Substitutions in a nanobody designed against a Bacteroidota protein-glutamate methylesterase

An isoleucine on a β-strand, offering both a hydrophobic side chain and a backbone open to hydrogen bonding, marked the site on the target, a protein-glutamate methylesterase from Bacteroidota. Nothing was measured in a laboratory: all structures and effects were computed.

Target sequence, possibly a single domain: MKNKYIVALGASAGGLAALSEFFENTLPDGVSYVITTHLYAHQKSRLTEMIQKHSAIDVCTVENNMQIKSNIVYVMPENKTMTIDEGNLILTDRDLSVKVNNAIDMFFVSLAEDTLFRKIAIIFSGMGKDGTKGVKALAKAGAYIIAQTPDTAGEESMPESVIAAGYINAILDPKYMPQAIIDIMTTNESL

Starting nanobody: QVQLVETGGGLVQPGGSLKLSCAASGSTSSIYLSGWYRQAPGKQRELVATMTSGGSTFSEDSVKGRFTISRDNAKNTVYLQMNSLKPEDTAVYYCNAIPKGSGSPAYWGQGTQVTVSS

Computed backbone of the complex, before any changes:
């Protein structure tokens, strides 16, 4: 019996604080963490380093065709579109002539078509509504959906958009999300 | 900490209307999202409508324009107004409440039967 989990993490403005709080808490073994984000202020390599400072789990920047492994945190690089296919993370160049960045939706929609992994998706702080379309697709594919409590978010609109769309299982402060993942996995294994 | 009780179900003819109520008691100030779900025999439970604590609403396409979620904060009660009912709306209707913050699971009511039949 093989239970492989992906926790897909979508974050934007104000999301680094939430991600840091998330990774500073105990997380279960057997999970692949994939971060999609608009958080590229000045230097793209610094995001991976900044998350690593708060994580006991190894953090790396995604390279094209990287095969996902358990107990690693994967960070989407700047100016790319990322999808997943058969456990491989696939990068293409982002079309910079398109003003709206939908990187979270694009990854989440690709993940919704996956059949290899059990899926948990989390939307953190951010402006706009990226992630909301992807969450709907993931929920319909059986994923467990968590939104950051808006009161704890530096930018409330992204988690609020996901909550208002209605396909949500839990609304949690970032520090409580790791235990929720453990509980979800325990429940699934006992069924 | 939160108890939910649905009322208002019943037998109604096609084209008719019903209003469901979900009365909440206990630690209700923690509720961030309220929802209505339904489950027909042999089918999976499906989302019908939701409302945030701030009043934003969502309705599934199959009920949009016919069903309206609303709330009375003084009574701690969430409603589902169901108009233009069809036989396909026959199901047990459940309300839920998702608390904010601390990792408590969603609270569910026991359900109320709605039957649309001539």

Numbering ran sequentially along each chain, without an antibody scheme. In the starting model that isoleucine, target I171, lay against binder Y32 and I98 and paired its backbone with binder G101. Binder K100 formed a salt bridge with target D151, while the framework and CDR2 covered target A165 to Y167. This nanobody was the first working design, and each trial was compared with the working design of the time.

In trial 1, L33D in CDR1 was predicted to impair binding severely. The leucine had rested against target I163, whereas the variant could not be placed reliably. Burying a carboxylate against this hydrophobic side chain was probably costly.

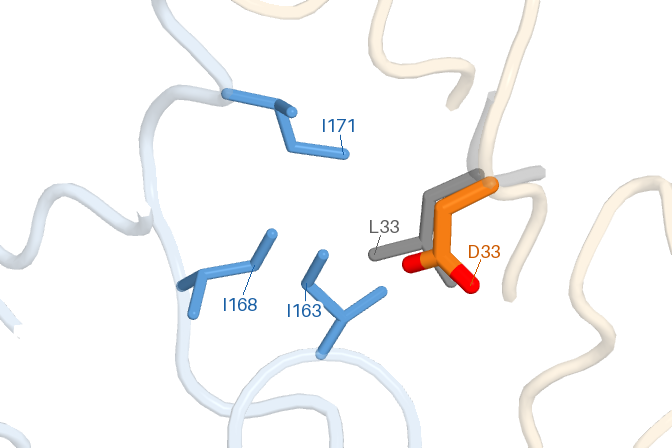
Binder L33D, with the old side chain in gray, the new one in orange, and target I163, I168 and I171 in blue. Only one of the repeated predictions is pictured each time, with dashes for its possible hydrogen bonds; some don't hold up in repeat predictions, and the text doesn't count them.

In trial 2, G101S in CDR3 came out far behind in the prediction. The glycine backbone had hydrogen-bonded to target T149 and to the backbones of I171 and D173; serine yielded no dependable complex. Such close pairing may require the small size or conformational freedom of glycine.

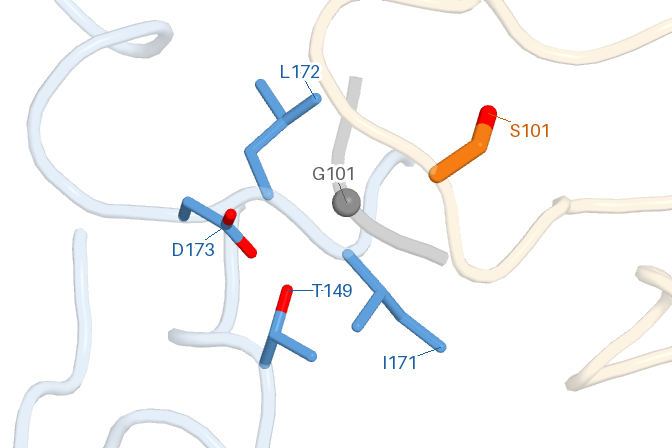
Binder G101S beside target T149, I171, L172 and D173.

Trial 3, G103Y in CDR3, left the prediction essentially unchanged and was not kept. Glycine had only grazed target L172, while tyrosine lay against the helical target residues Y176, Q179 and A180. The contacts did not explain why this added packing brought no benefit.

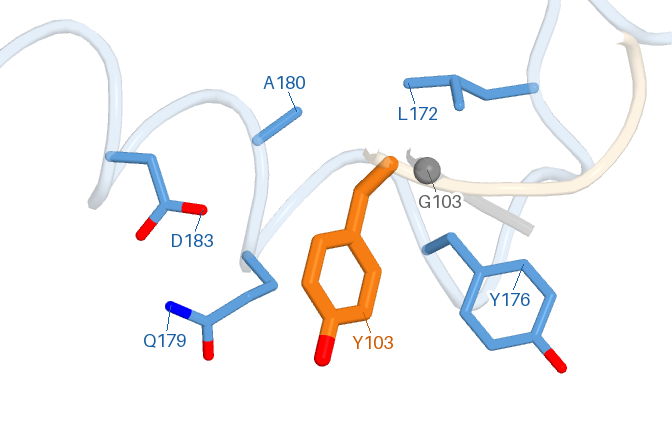
Binder G103Y with target L172, Y176, Q179 and A180.

Trial 4 combined P99L and S102R in CDR3 and was disfavored by the calculation. Either residue at binder position 99 merely brushed target I171, while arginine turned a glancing contact with target Y176 into packing. Binder Y37 and T50 gained hydrogen bonds to the target backbone, but binder G101 lost its bond to target T149. The loop may have shifted, though neither substitution could be blamed alone.

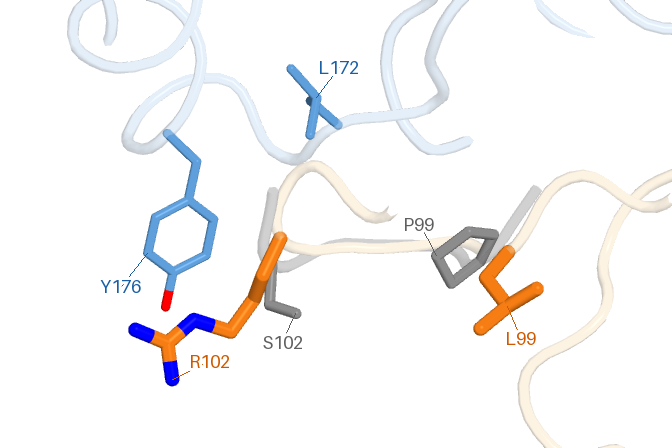
Binder S102R and P99L with target L172 and Y176.

Trial 5 combined G54R in CDR2 with S102K in CDR3 and was predicted to improve binding greatly. Where glycine had made no steady contact, arginine formed salt bridges with target D151 and E156, and the lysine settled against target Y176. Binder Y32 gained a hydrogen bond to target E160, as did binder Y37 to the backbone of target G166, while some packing elsewhere was lost. A positive charge plausibly suited the acidic patch, but the two contributions were not separated. Both substitutions entered the working design.

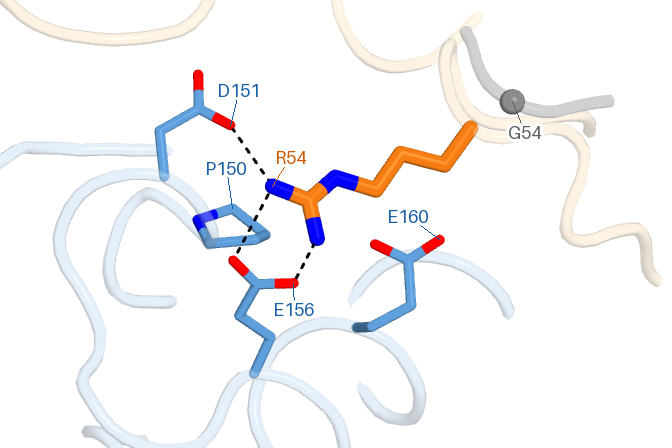
Binder G54R with target P150, D151, E156 and E160.

In trial 6, K100Y in CDR3 was strongly disfavored. Tyrosine still touched target T149, but gave up packing with target I171 and exchanged the salt bridge to D151 for a hydrogen bond. Binder T50 and T52 also lost their respective hydrogen bonds to target A164 and E160. A neutral ring apparently could not replace the flexible, charged lysine.

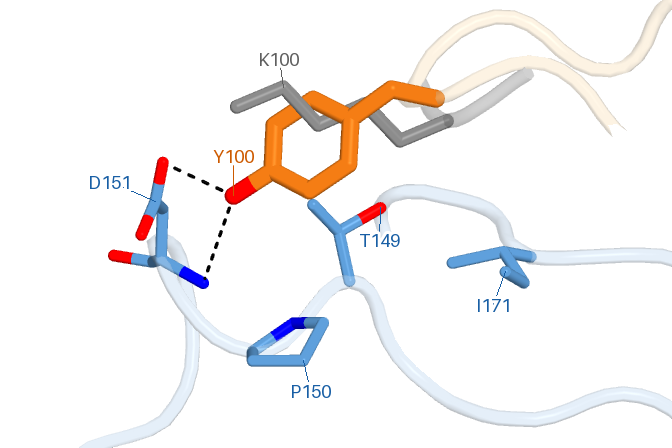
Binder K100Y among target T149, P150, D151 and I171.

Trial 7, P99W with K102L, fell far behind in the prediction. Proline had scarcely reached target I171 and lysine had lain against target Y176; the variant had no reliable pose. A change in CDR3 shape or the loss of lysine could have been responsible.

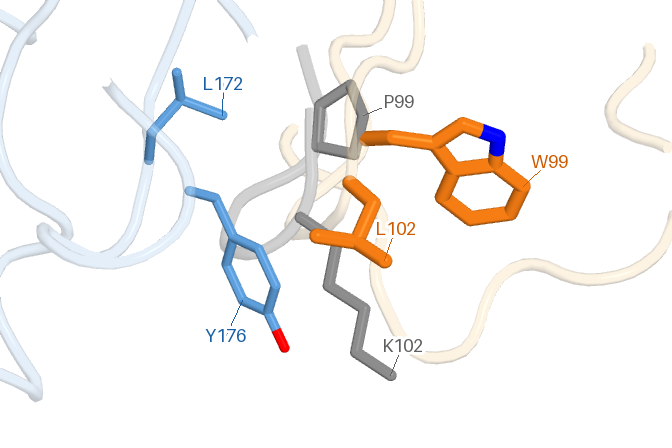
Binder K102L and P99W, laid onto the earlier design's pose, with target L172 and Y176.

In trial 8, R54I with G101K was predicted to impair binding severely. The pair removed the arginine that bridged target D151 and E156 and put a long side chain where glycine had paired with the target backbone. No convincing complex emerged. Trial 2 suggested that losing glycine might suffice, leaving the cost of R54I unknown.

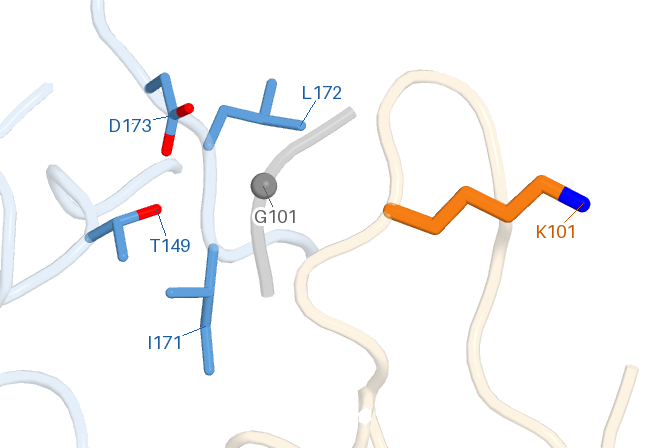
Binder G101K, laid onto the earlier design's pose, with target T149, I171, L172 and D173.

Trial 9 paired L33P in CDR1 with S56A in CDR2, and the calculation strongly disfavored it. Leucine had covered target I163 and serine had hydrogen-bonded to target E160, but the variant's placement was uncertain. Proline can distort a backbone and alanine lacks the hydroxyl, so either might have mattered.

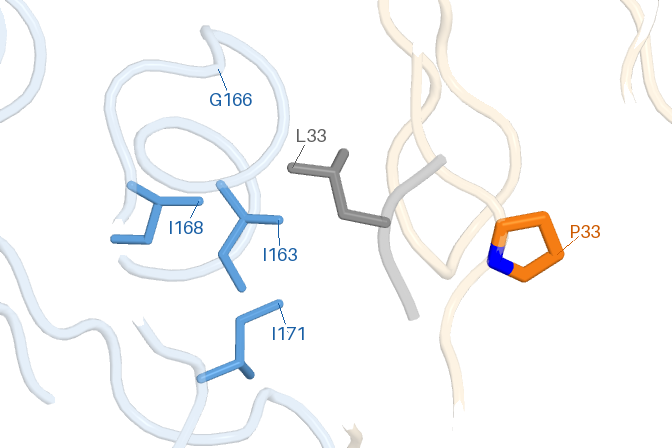
Binder L33P, laid onto the earlier design's pose, with target I163, G166, I168 and I171.

In trial 10, G103I came out ahead in the prediction and joined the working design. In place of glycine's marginal contact with target L172, isoleucine packed against target Q179 and A180. Because tyrosine had reached the same helix without benefit, the compact, branched shape probably mattered more than contact alone.

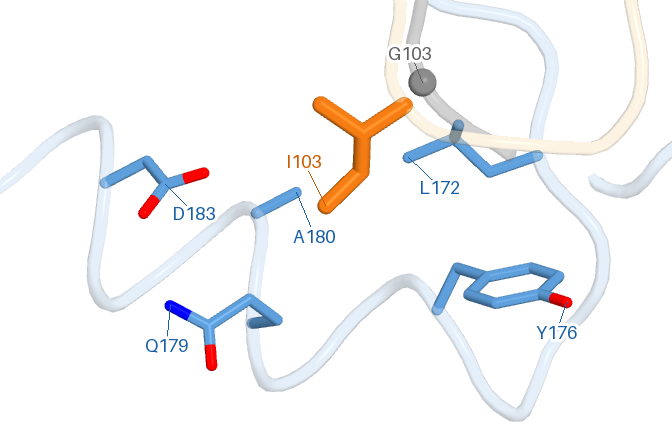
Binder G103I with target L172, Y176, Q179 and A180.

Trial 11, S30N in CDR1 with F58Y in CDR2, came out about level in the prediction and was not retained. Binder position 30 had no lasting target contact before or after, and either ring at position 58 rested on target A165. The added hydroxyl apparently found no useful partner.

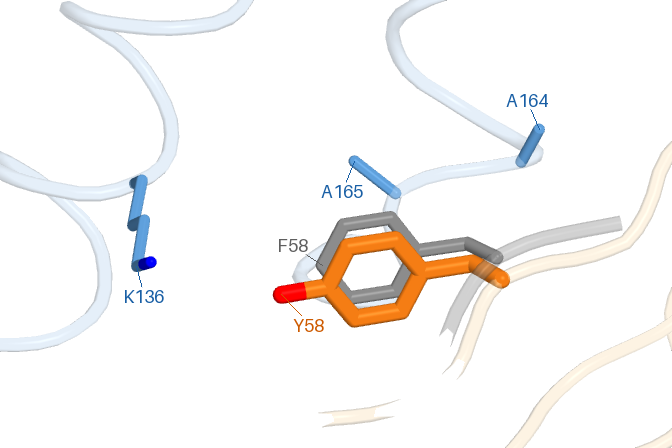
Binder F58Y with target K136, A164 and A165.

In trial 12, K102F was predicted to impair binding greatly. Lysine had packed against target Y176, whereas phenylalanine only skimmed target A170, I171 and L172. Neighboring binder G101 lost its hydrogen bonds to target T149 and D173, and binder L47 lost contact with target Y167. The rigid ring seemed to disturb the seating of CDR3.

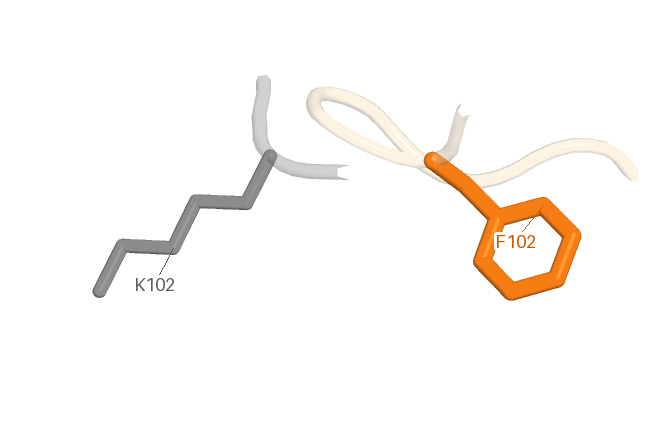
Binder K102F, with the old binder laid onto the new pose.

Trial 13, R54F with I98Y, was heavily disfavored by the calculation. Arginine had paired with target D151 and E156, and isoleucine had fitted against target I168 and I171. The variant could not be positioned with confidence; lost charge pairing and crowding of the hydrophobic patch were both plausible causes.

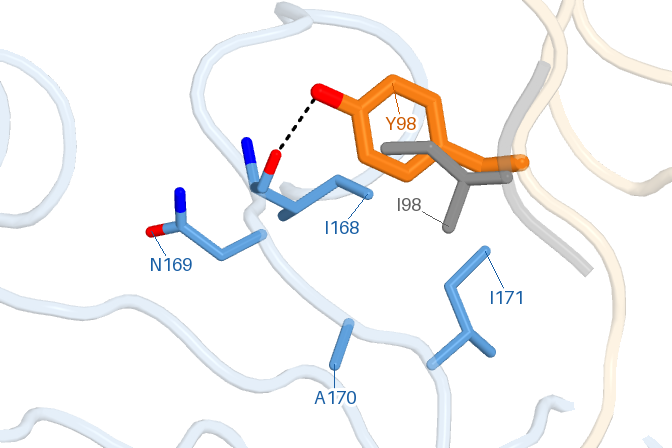
Binder I98Y with target I168, N169, A170 and I171.

In trial 14, T52H in CDR2 came out behind in the prediction. Histidine kept threonine's hydrogen bond to target E160 but not its packing against E160 and A164. Binder Y37, T50 and S56 lost hydrogen bonds, and new contacts, including a salt bridge from binder R54 to target E160, did not appear to compensate. The larger ring probably displaced its neighbors.

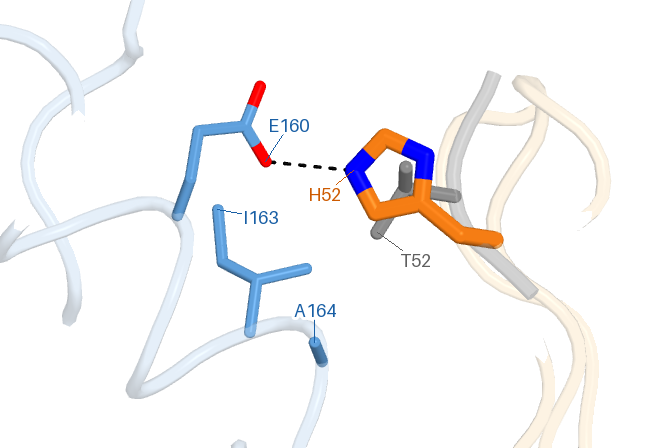
Binder T52H with target E160, I163 and A164.

Trial 15 joined T50V in CDR2 to P99L and was predicted to impair binding severely. Valine lacked the hydroxyl that had presumably bonded threonine to the backbone of target A164, and no trustworthy pose resulted. The proline hardly touched the target but may have shaped CDR3, so the cause remained unresolved.

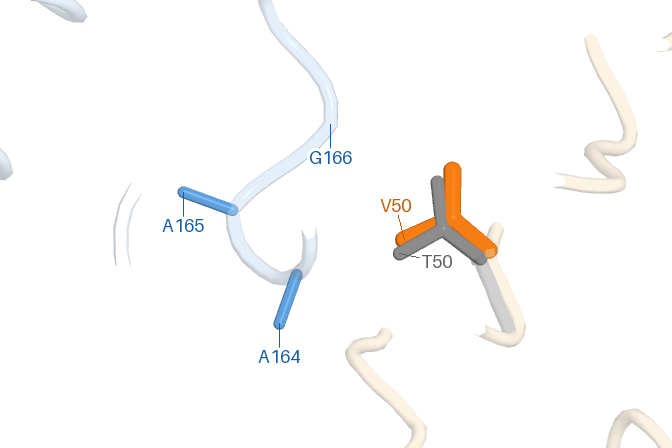
Binder T50V with target A164, A165 and G166.

In trial 16, T52N finished far behind in the prediction. Threonine had hydrogen-bonded to target E160 and packed against A164, while the asparagine variant found no reliable placement. Together with T52H, this suggested that the position needed threonine's shape as well as its polarity.

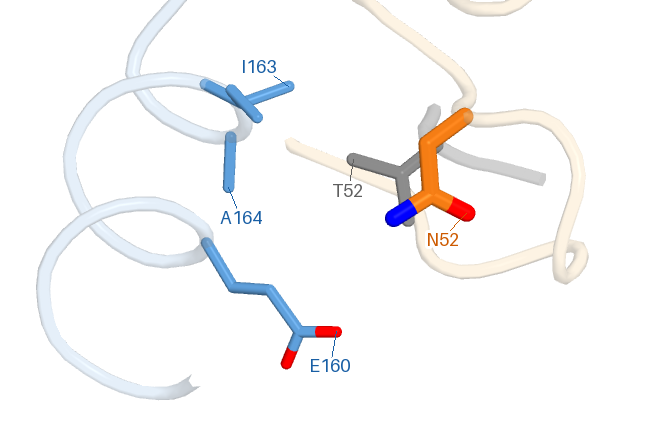
Binder T52N with target E160, I163 and A164.

In trial 17, I103D was strongly disfavored by the calculation. Packing against target Q179 and A180 gave way to a carboxylate close to target D183. Charge repulsion probably compounded the loss of hydrophobic contact.

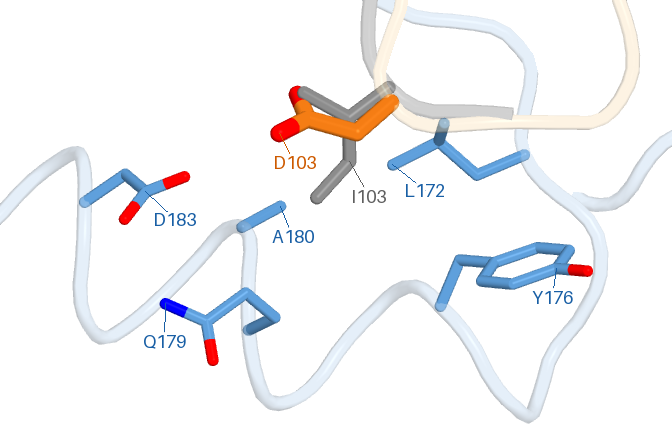
Binder I103D with target Y176, Q179, A180 and D183.

The best design overall carried G54R, S102K and G103I. It came out far ahead of the starting nanobody in the prediction, with a confidently modelled interface.

Final nanobody: QVQLVETGGGLVQPGGSLKLSCAASGSTSSIYLSGWYRQAPGKQRELVATMTSRGSTFSEDSVKGRFTISRDNAKNTVYLQMNSLKPEDTAVYYCNAIPKGKISPAYWGQGTQVTVSS

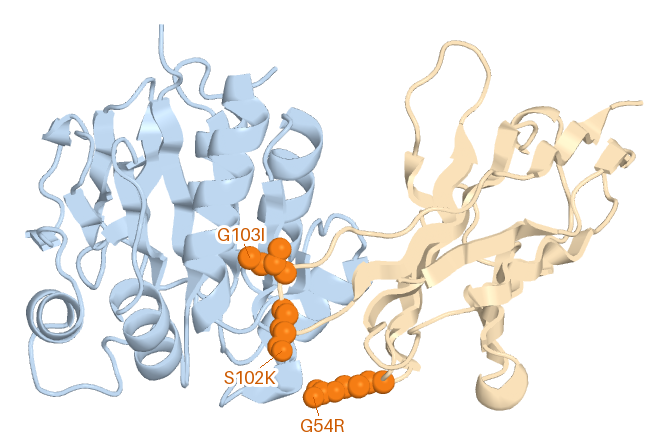
The whole final complex, with the target in pale blue, the binder in pale orange and side chains that differ from the start as orange spheres.

Overall, the predictions favored a binder with glycine at position 101 for backbone pairing with target I171 and D173, flanked by K100 against target D151 and K102 against target Y176. A compact hydrophobic residue at binder position 103 suited the target helix at Q179 and A180. Aliphatic binder L33 and I98, with Y32, covered target I163, I168 and I171. In the favored design, the acidic target patch of D151, E156 and E160 met binder R54 and the small hydroxyl-bearing T52 and S56, although R54 and S56 were never changed alone.

The predictions disfavored aspartate at binder positions 33 and 103, aromatic rings at 100 and 102, histidine or asparagine at 52, and even a small side chain at 101. Every variant lacking binder P99 also fell behind, though always alongside another substitution.